The target was an FeS cluster biogenesis domain-containing protein from Lacticaseibacillus.

Target sequence: MTELRITPDAAAKIQAAGSDYAMVLDYDDGVGPFSAVGVCSLNLSFNLILTPKENVTADFNTVIDSTLGPVYVKDYSAEYFEGNPVLKLGFGSVLALANDSGLIDGAVEMRVVNEVAAKATVDGPASC

Starting minibinder sequence: GPALSAARRAYIRYRIDKDERKLALDEAFLEDYERRKRNGEDVDAIYNFFEFPSADQYADEIREDVRLLRIELAILRAALQ

Modelled complex:
């Protein structure tokens, strides 16, 4: 399992949002409480979710190590975290995710989510 | 085809908005990058965001991202209409 490297400037931005949160790198495909409900996306899109550990649903059943500790991901998105994955600040001081194959998402949106809907509709992964 | 649910239309609108923001960011980068190159600035020193790719390689990645975003936006906009 390859560690997600988080650069110092990205880590500072994440830590400034708060402490005592679990980190979720949510492949934004419409599955789970942090993706908008809808159809599958044709482009790669990730959100970095900071949320209390108890809000991490079964959709995020895979854990990767990172510079800032465990990161919860969807198991079918884990392939993007192979090949020396890195989360850093890109142009405009926006979080960007890359690996040895190149840029994965140049604009990872960070969100702090303190409450999730108790009954989120959970379907299987959207496949378009 | 079948009418999209209100929730699915809301997700498509959310994704269009996110993709438009990403496209704007990518285009701002390419304009800044092209301007600096024309001015003879050291783009590799300025845009050292990723240790392995050069600024030129990063710009190529961003150009591809723009191409894909424009395709996705066209598809998503059509799905709402």
């Amino acid at each position: 399992m390859t560690e997600l490297r988080i650069t110092p400037d990205a880590a500072a931005k994440i830590q400034a949002a708060g402490s005592d949160y679990a980190m979720v790198l949510d492949y934004d495909d419409g599955v789970g409480p942090f993706s908008a409900v809808g159809v599958c996306s044709l482009n790669l899109s990730f959100n970095l979710i900071l949320t209390p550990k108890e809000n991490v649903t079964a959709d995020f059943n895979t854990v990767i190590d990172s510079t800032l500790g465990p990161v919860y991901v969807k198991d079918y998105s884990a392939e993007y975290f192979e090949g020396n994955p890195v989360l850093k600040l890109g142009f405009g001081s926006v979080l960007a995710l890359a690996n040895d194959s190149g840029l994965i998402d140049g604009a990872v949106e960070m969100r702090v989510v303190n409450e999730v809907a108790a009954k989120a509709t959970v379907d299987g992964p959207a496949s378009c | 085809g079948p009418a999209l649910s209100a929730a699915r239309r809301a997700y498509i609108r959310y994704r269009i908005d996110k993709d438009e923001r990403k496209l704007a960011l990518d285009e701002a980068f390419l304009e800044d990058y092209e301007r600096r190159k024309r001015n003879g600035e050291d783009v590799d020193a300025i845009y050292n965001f990723f240790e392995f790719p050069s600024a030129d390689q990063y710009a190529d990645e961003i150009r591809e991202d723009v191409r894909l975003l424009r395709i996705e936006l066209a598809i998503l906009r059509a799905a709402l209409q």

All structures and binding outcomes reported here were predicted by computation, and none was measured experimentally.

The first candidate combined Lys18Ala in the binder's first helix with Glu61Val in its second, and our calculations indicated that the pair disfavored complex formation. In the starting design, the initial baseline, Lys18 formed a salt bridge with the target's Asp28 and hydrogen bonds with its Ser45 and Asn47, while Glu61 lay against target Leu103. Alanine cannot supply such polar interactions, which offered a plausible explanation. However, the mutant could not be placed reliably on the target, and the two mutations were not separated.

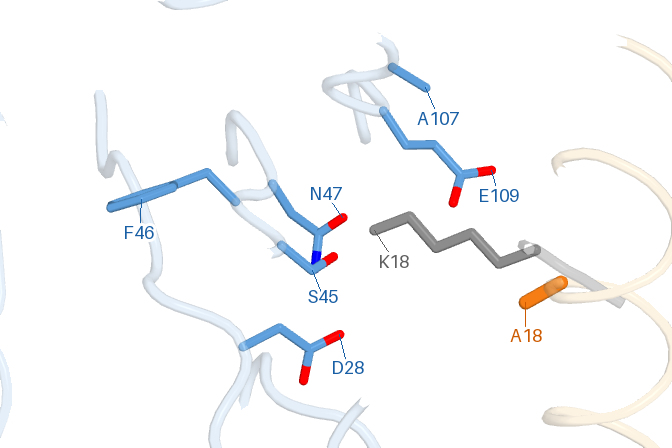
Lys18Ala near target Asp28, Ser45 and Asn47, with the old side chain in gray, the new one in orange and target residues in blue. Here and below, any dashes link polar atoms that lie close in one sampled model; only those that persist from model to model count as bonds in the text.

The next candidate, Phe52Met in the loop between the helices, was predicted to be as good a binder as the baseline. The phenylalanine had made no consistent contact with the target, and methionine only grazed the target's Gly102, so little was gained or lost.

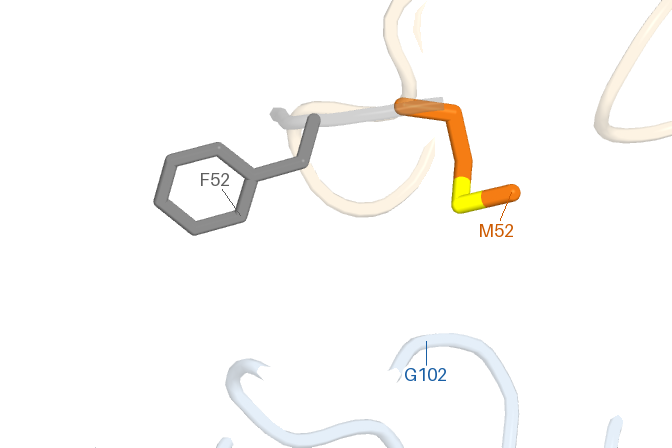
Phe52Met beside target Gly102, with the old binder superimposed on the new pose.

With Arg15Tyr and Lys18Arg together in the first helix, the modelled binder seemed to hold the target about as strongly as the baseline did. Arg15 had hydrogen-bonded to the target's Ser41 and Asp28 backbone; tyrosine bonded to Asp28 and rested against Ala36, Val39 and Ser41. Arg18 preserved the salt bridge to target Asp28 but bonded to Ser41 instead of Ser45 and Asn47. The polar network appeared to have been rearranged at no net cost.

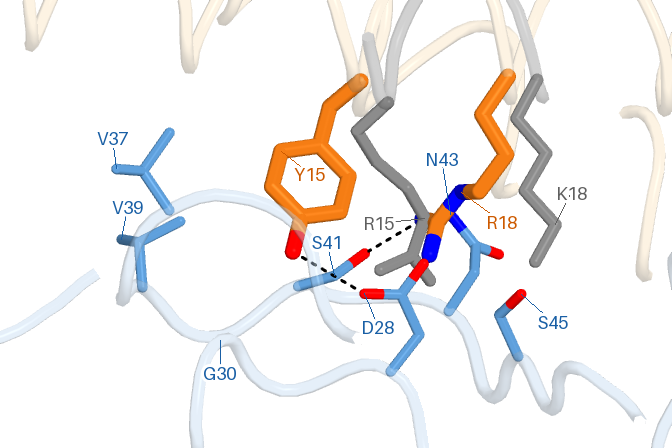
Arg15Tyr and Lys18Arg among target residues including Asp28, Val39, Ser41 and Ser45.

For Asp26Phe, also in the first helix, predicted affinity improved over the baseline. The aspartate had no lasting partner on the target, whereas the phenyl ring covered the target's Gly106 and Ala107. Such small residues leave a flat surface accessible, and burying it under a nonpolar ring probably accounted for the gain. The binder's Phe50 also acquired a backbone hydrogen bond to target Lys88. This candidate became the baseline.

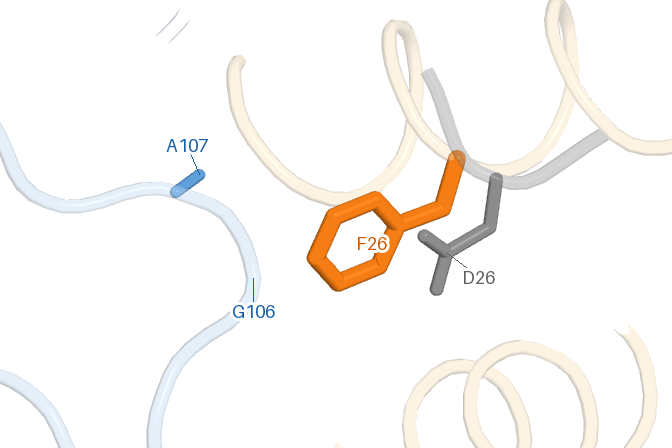
Asp26Phe beside target Gly106 and Ala107.

Calculations on Glu61Gln, in the second helix, indicated that it was neutral toward complex formation. Both side chains leaned on the target's Leu103, suggesting that this contact did not depend on the negative charge. The baseline was retained.

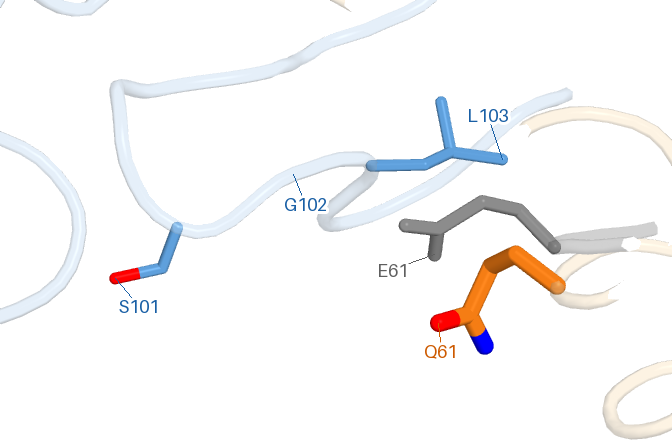
Glu61Gln near target Ser101, Gly102 and Leu103.

One turn further along, Asp65Thr gave a binder computed to be on a par with the baseline. Aspartate had only brushed the target's Asn43 and Leu103, and threonine brushed Asn43 alone, as might be expected of a peripheral position.

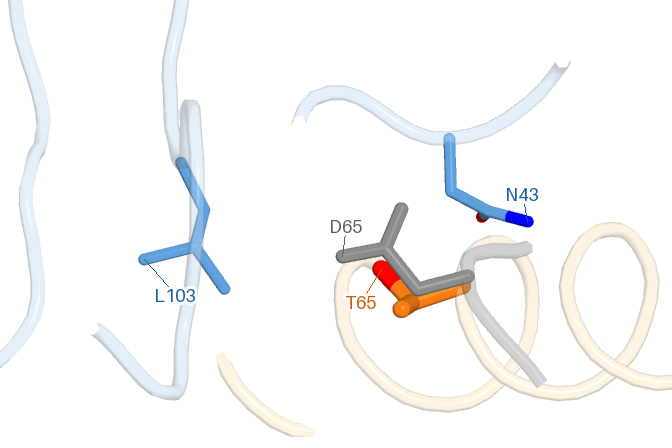
Asp65Thr near target Asn43 and Leu103.

The candidate carrying Tyr11Phe in the first helix and Phe52Leu in the loop likewise appeared, in the model, to bind about as strongly as the baseline. Tyr11 had lain against the target's Asp29 and Gly30 in the baseline pose, whereas Phe11 met Val37. Position 52 exchanged the target's Ala98 and Leu103 for Gly102. Each position thus traded one packing surface for another.

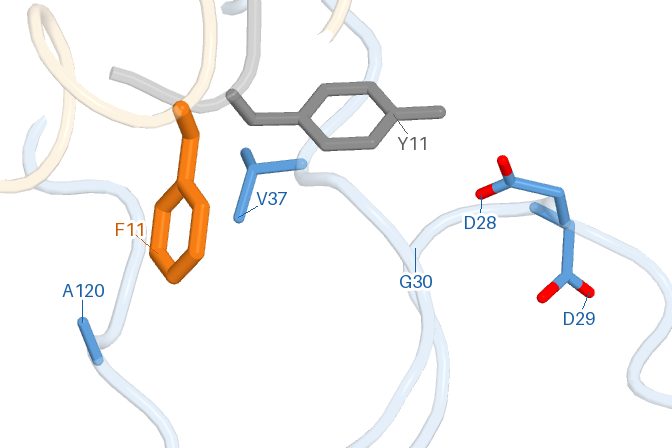
Tyr11Phe with target residues including Asp29, Gly30 and Val37.

When Phe52Met was paired with Leu69Thr in the second helix, predicted affinity declined. Methionine gave up the target's Ala98 and Leu103 for Gly102, and threonine replaced leucine's packing against target Asn43 with a hydrogen bond. The binder's Lys22 also lost its salt bridge to target Asp105, and the binder's Asp65 came close to that same like-charged residue. Since Phe52Met alone had been neutral, Leu69Thr was the likelier cause, although that earlier comparison used a different baseline.

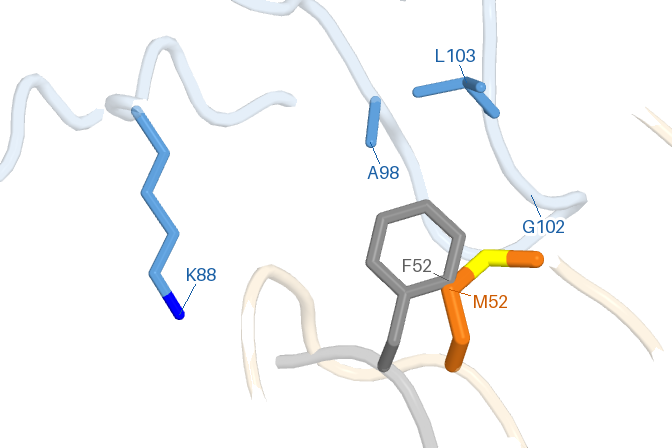
Phe52Met near target Lys88, Ala98, Gly102 and Leu103.

Our calculations indicated that Arg15Lys in the first helix, together with Glu72Gln in the second, favored complex formation. Arg15 had bonded to the backbone of the target's Asp28 and Asn43; lysine instead formed a salt bridge with Asp28, hydrogen-bonded to Ser41 and lay along Val39. Gln72 kept the glutamate's bond to the backbone of target Leu42 and also nestled against that residue, but lost the bond to Asn43. Better charge pairing and the removal of a charge from the interface were both plausible contributors, and neither was isolated. Both mutations entered the baseline.

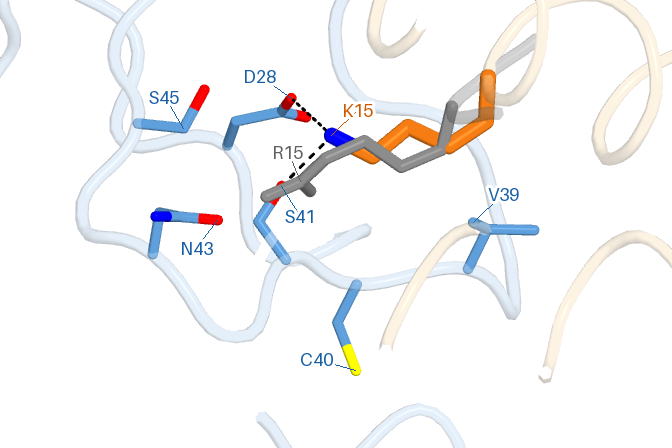
Arg15Lys with target residues including Asp28, Val39 and Ser41.

The Phe26Trp variant was predicted to be a worse binder than this baseline. Tryptophan covered the same target residues, Gly106 and Ala107, while the binder's Lys15, Asp32 and Glu61 lost packing against target Val39, Phe91 and Leu103, respectively. The larger ring may have disturbed the seating of the binder without reaching any new partner.

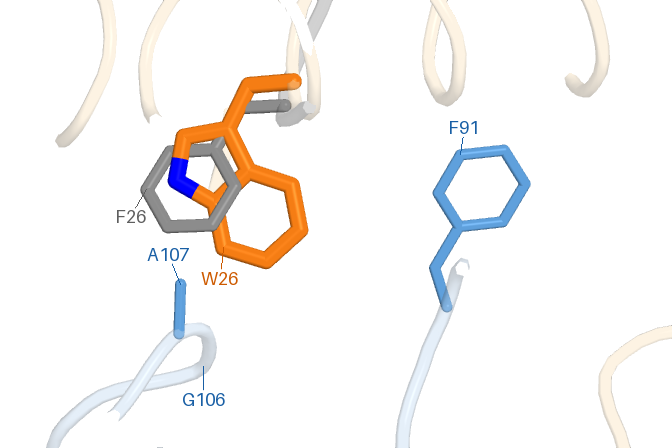
Phe26Trp near target Phe91, Gly106 and Ala107.

Leu69Ala also seemed, by computation, to bind less strongly than the baseline. Leucine had been pressed against the target's Asn43, which alanine scarcely reached, and the binder's Asp65 lost its hydrogen bond to the same asparagine. Taken with the threonine variant, this suggested that position 69 needed leucine's nonpolar bulk, even opposite a polar residue.

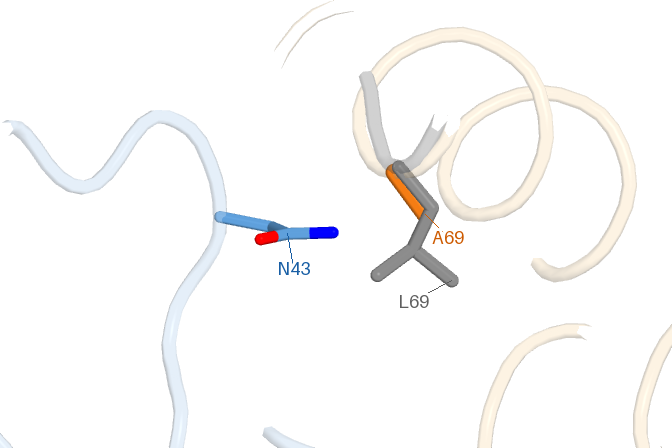
Leu69Ala beside target Asn43.

For Lys22Asn in the first helix combined with Phe49Leu in the loop, the predicted affinity fell below the baseline. Asn22 still touched the target's Ala107 but lacked lysine's salt bridge to Asp105 and hydrogen bond to Ser45. Phe49 had lain over target Gly90 and Phe91 and made a backbone hydrogen bond to Lys88, whereas leucine only skimmed Lys88 and Gly90. Either the lost charge or the lost aromatic packing could have been responsible.

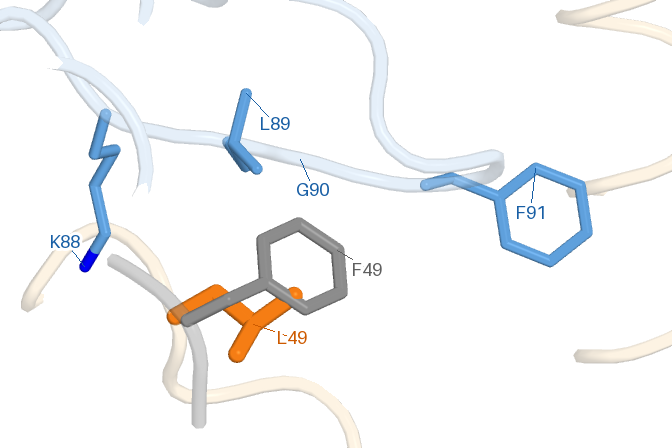
Phe49Leu beside target Lys88, Leu89, Gly90 and Phe91.

According to our calculations, Phe52Tyr in the loop with Leu68Gln in the second helix disfavored complex formation. Tyrosine retained the contacts with the target's Gly102 and Leu103 and added a hydrogen bond to the Leu103 backbone. Glutamine remained against target Leu42 but replaced packing on Asn43 with a hydrogen bond, and the binder's Lys15 lost its bond to target Ser41. Polar groups must shed water to enter an interface, and the new bonds may not have repaid that cost. The baseline stood.

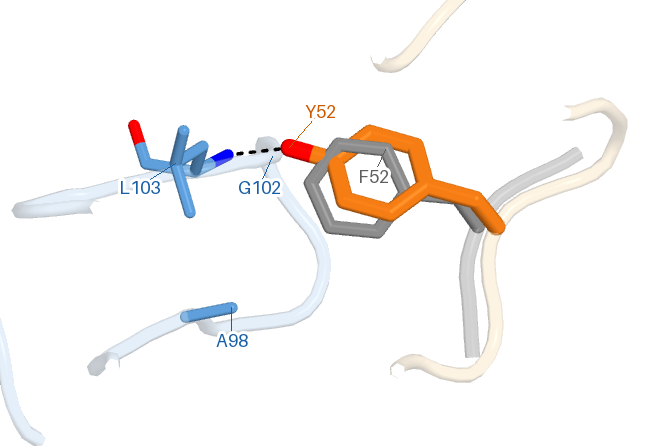
Phe52Tyr near target Ala98, Gly102 and Leu103.

The loop variant Pro53Met was predicted to be a better binder than the baseline. Proline had not engaged the target consistently, but methionine reached its Gly102 and Leu103. The binder's neighboring Phe52 left those residues and gained contact with target Asn99. A long, flexible, nonpolar side chain apparently allowed the loop to cover more of this surface, and the mutation was carried forward.

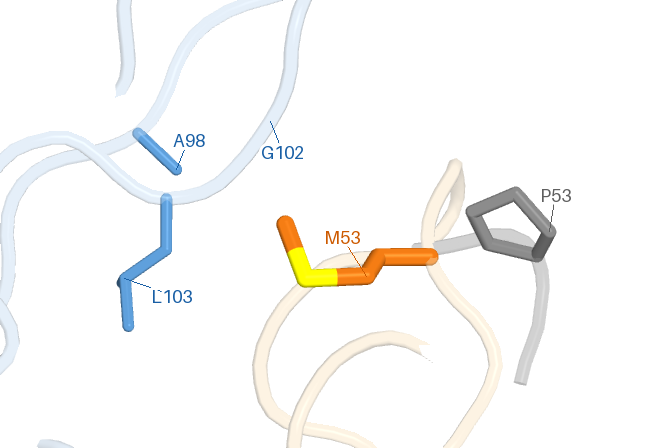
Pro53Met near target Ala98, Gly102 and Leu103.

In the model, Asp32Ile in the first helix seemed to bind about as strongly as the new baseline. Aspartate and isoleucine both touched the target's Phe91. A nonpolar residue might have been expected to suit that ring better, and the contacts did not explain why it brought no benefit.

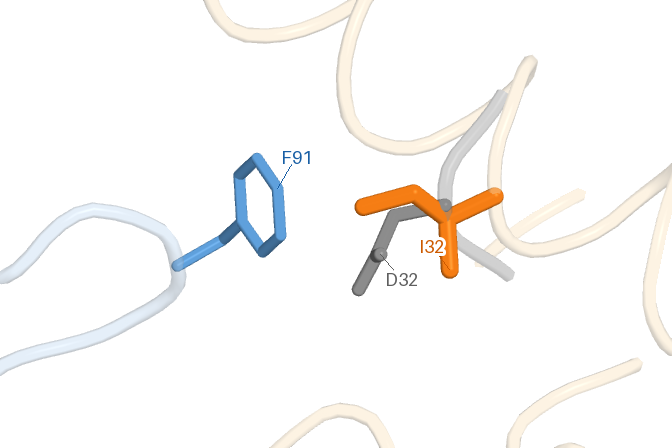
Asp32Ile beside target Phe91.

Leu25Ile, in the same helix, produced no departure from the baseline in predicted affinity. Leucine had touched both Phe91 and Val94 of the target, and isoleucine kept only Val94. The loss was perhaps tolerated because other binder residues still surrounded Phe91.

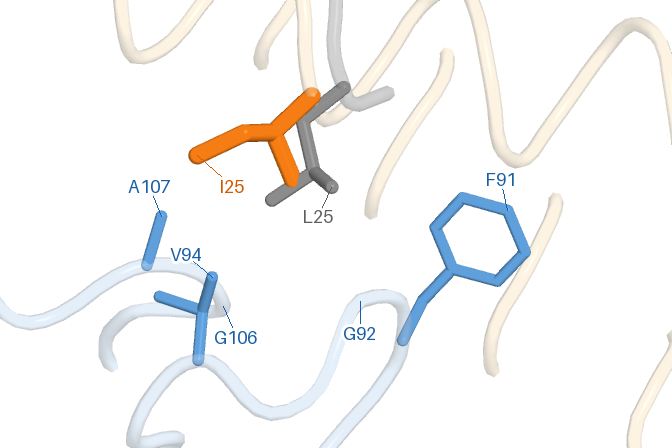
Leu25Ile with target residues including Phe91 and Val94.

Calculations indicated that Tyr11Trp in the first helix and Gln72Asn in the second jointly favored complex formation. Tyr11 had only a glancing contact with the target's Val39 in this baseline, whereas tryptophan spread across the loop formed by Phe34, Ser35, Ala36 and Val37. Asn72 kept the hydrogen bond to the backbone of target Leu42 and added one to Asn43, giving up the Cys40 bond and the packing against Leu42. The binder's Tyr14 also engaged target Arg111. The broad indole ring offered an attractive explanation, but its contribution was not separated from the asparagine's. Both mutations were kept.

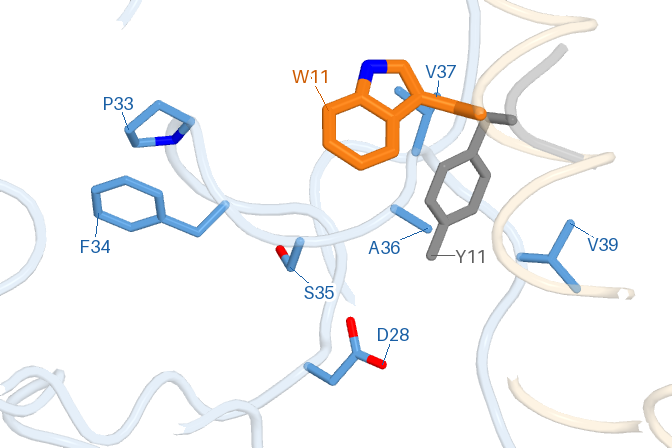
Tyr11Trp with target residues including Phe34, Ser35, Ala36 and Val37.

The first-helix variant Tyr14Val was computed to be as good a binder as the baseline. Tyrosine had hydrogen-bonded to the target's Glu109 and Arg111 and lain against the latter, while valine touched only Ala36. Those bonds therefore appeared to contribute little on balance, possibly because water could replace them.

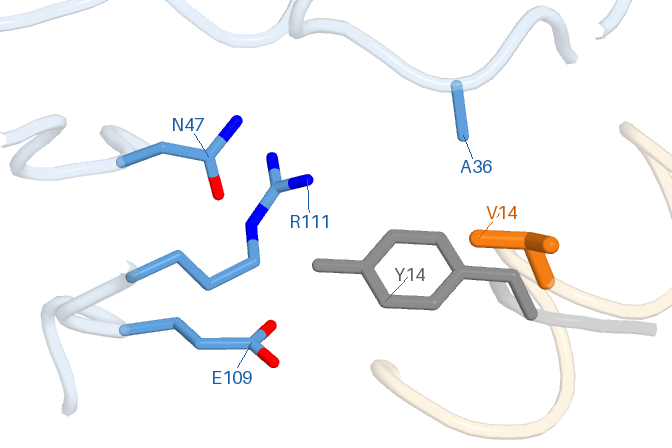
Tyr14Val near target Ala36, Asn47, Glu109 and Arg111.

With Leu76Tyr in the second helix, predicted binding again seemed about as strong as in the baseline. Tyrosine maintained leucine's contact with the target's Val39 and added a hydrogen bond to the Cys40 backbone. Elsewhere, the binder's Tyr14 and Lys15 lost their bonds to target Arg111 and Ser41, respectively, which may have offset any gain. The mutation was not adopted.

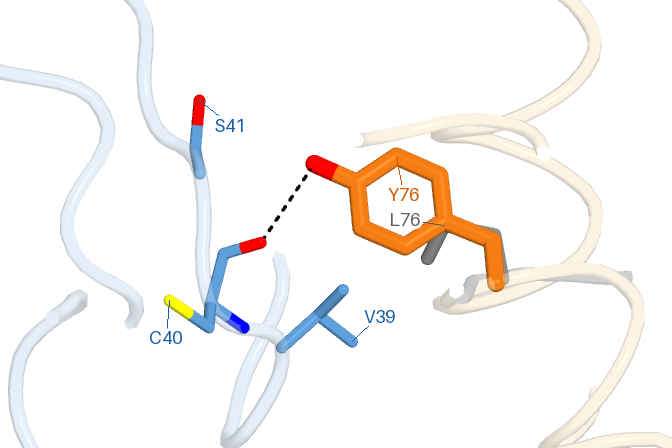
Leu76Tyr beside target Val39, Cys40 and Ser41.

The best design overall carried Tyr11Trp, Arg15Lys, Asp26Phe, Pro53Met and Glu72Asn, the last reached by way of glutamine. It was predicted to bind far better than the starting design, with a confidently modelled interface.

Final minibinder sequence: GPALSAARRAWIRYKIDKDERKLALFEAFLEDYERRKRNGEDVDAIYNFFEFMSADQYADEIREDVRLLRINLAILRAALQ

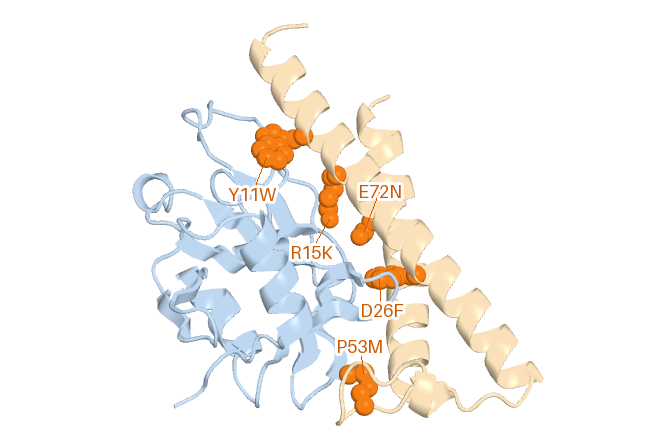
The final complex, with the target in pale blue, the binder in pale orange and side chains differing from the start as orange spheres.

Taken together, the predictions favored a binder that combined a positively charged first helix with well-fitted nonpolar contacts. Lysines at binder positions 15 and 18 paired with the target's Asp28, Arg21 with its Glu109, and Lys22 with its Asp105. The clearest single gains came from Phe26 over target Gly106 and Ala107 and from Met53 over target Gly102 and Leu103. The binder's Phe49 lay against target Phe91, and its Leu68 and Leu69 against target Asn43. Trp11 on the target loop from Phe34 to Val37 and a neutral amide at position 72 near the target's Leu42 backbone were also favored, although only in paired mutations. Binder positions 14, 25, 32, 61, 65 and 76 tolerated the single substitutions tried, as did position 52 with methionine.

The predictions argued against enlarging Phe26 to tryptophan or shortening Leu69. With less certainty, because the mutations came in pairs, they also argued against removing the charge at binder position 18 or 22, losing the ring at 49, or exchanging nonpolar side chains at 52 and 68 for more polar ones merely to add hydrogen bonds.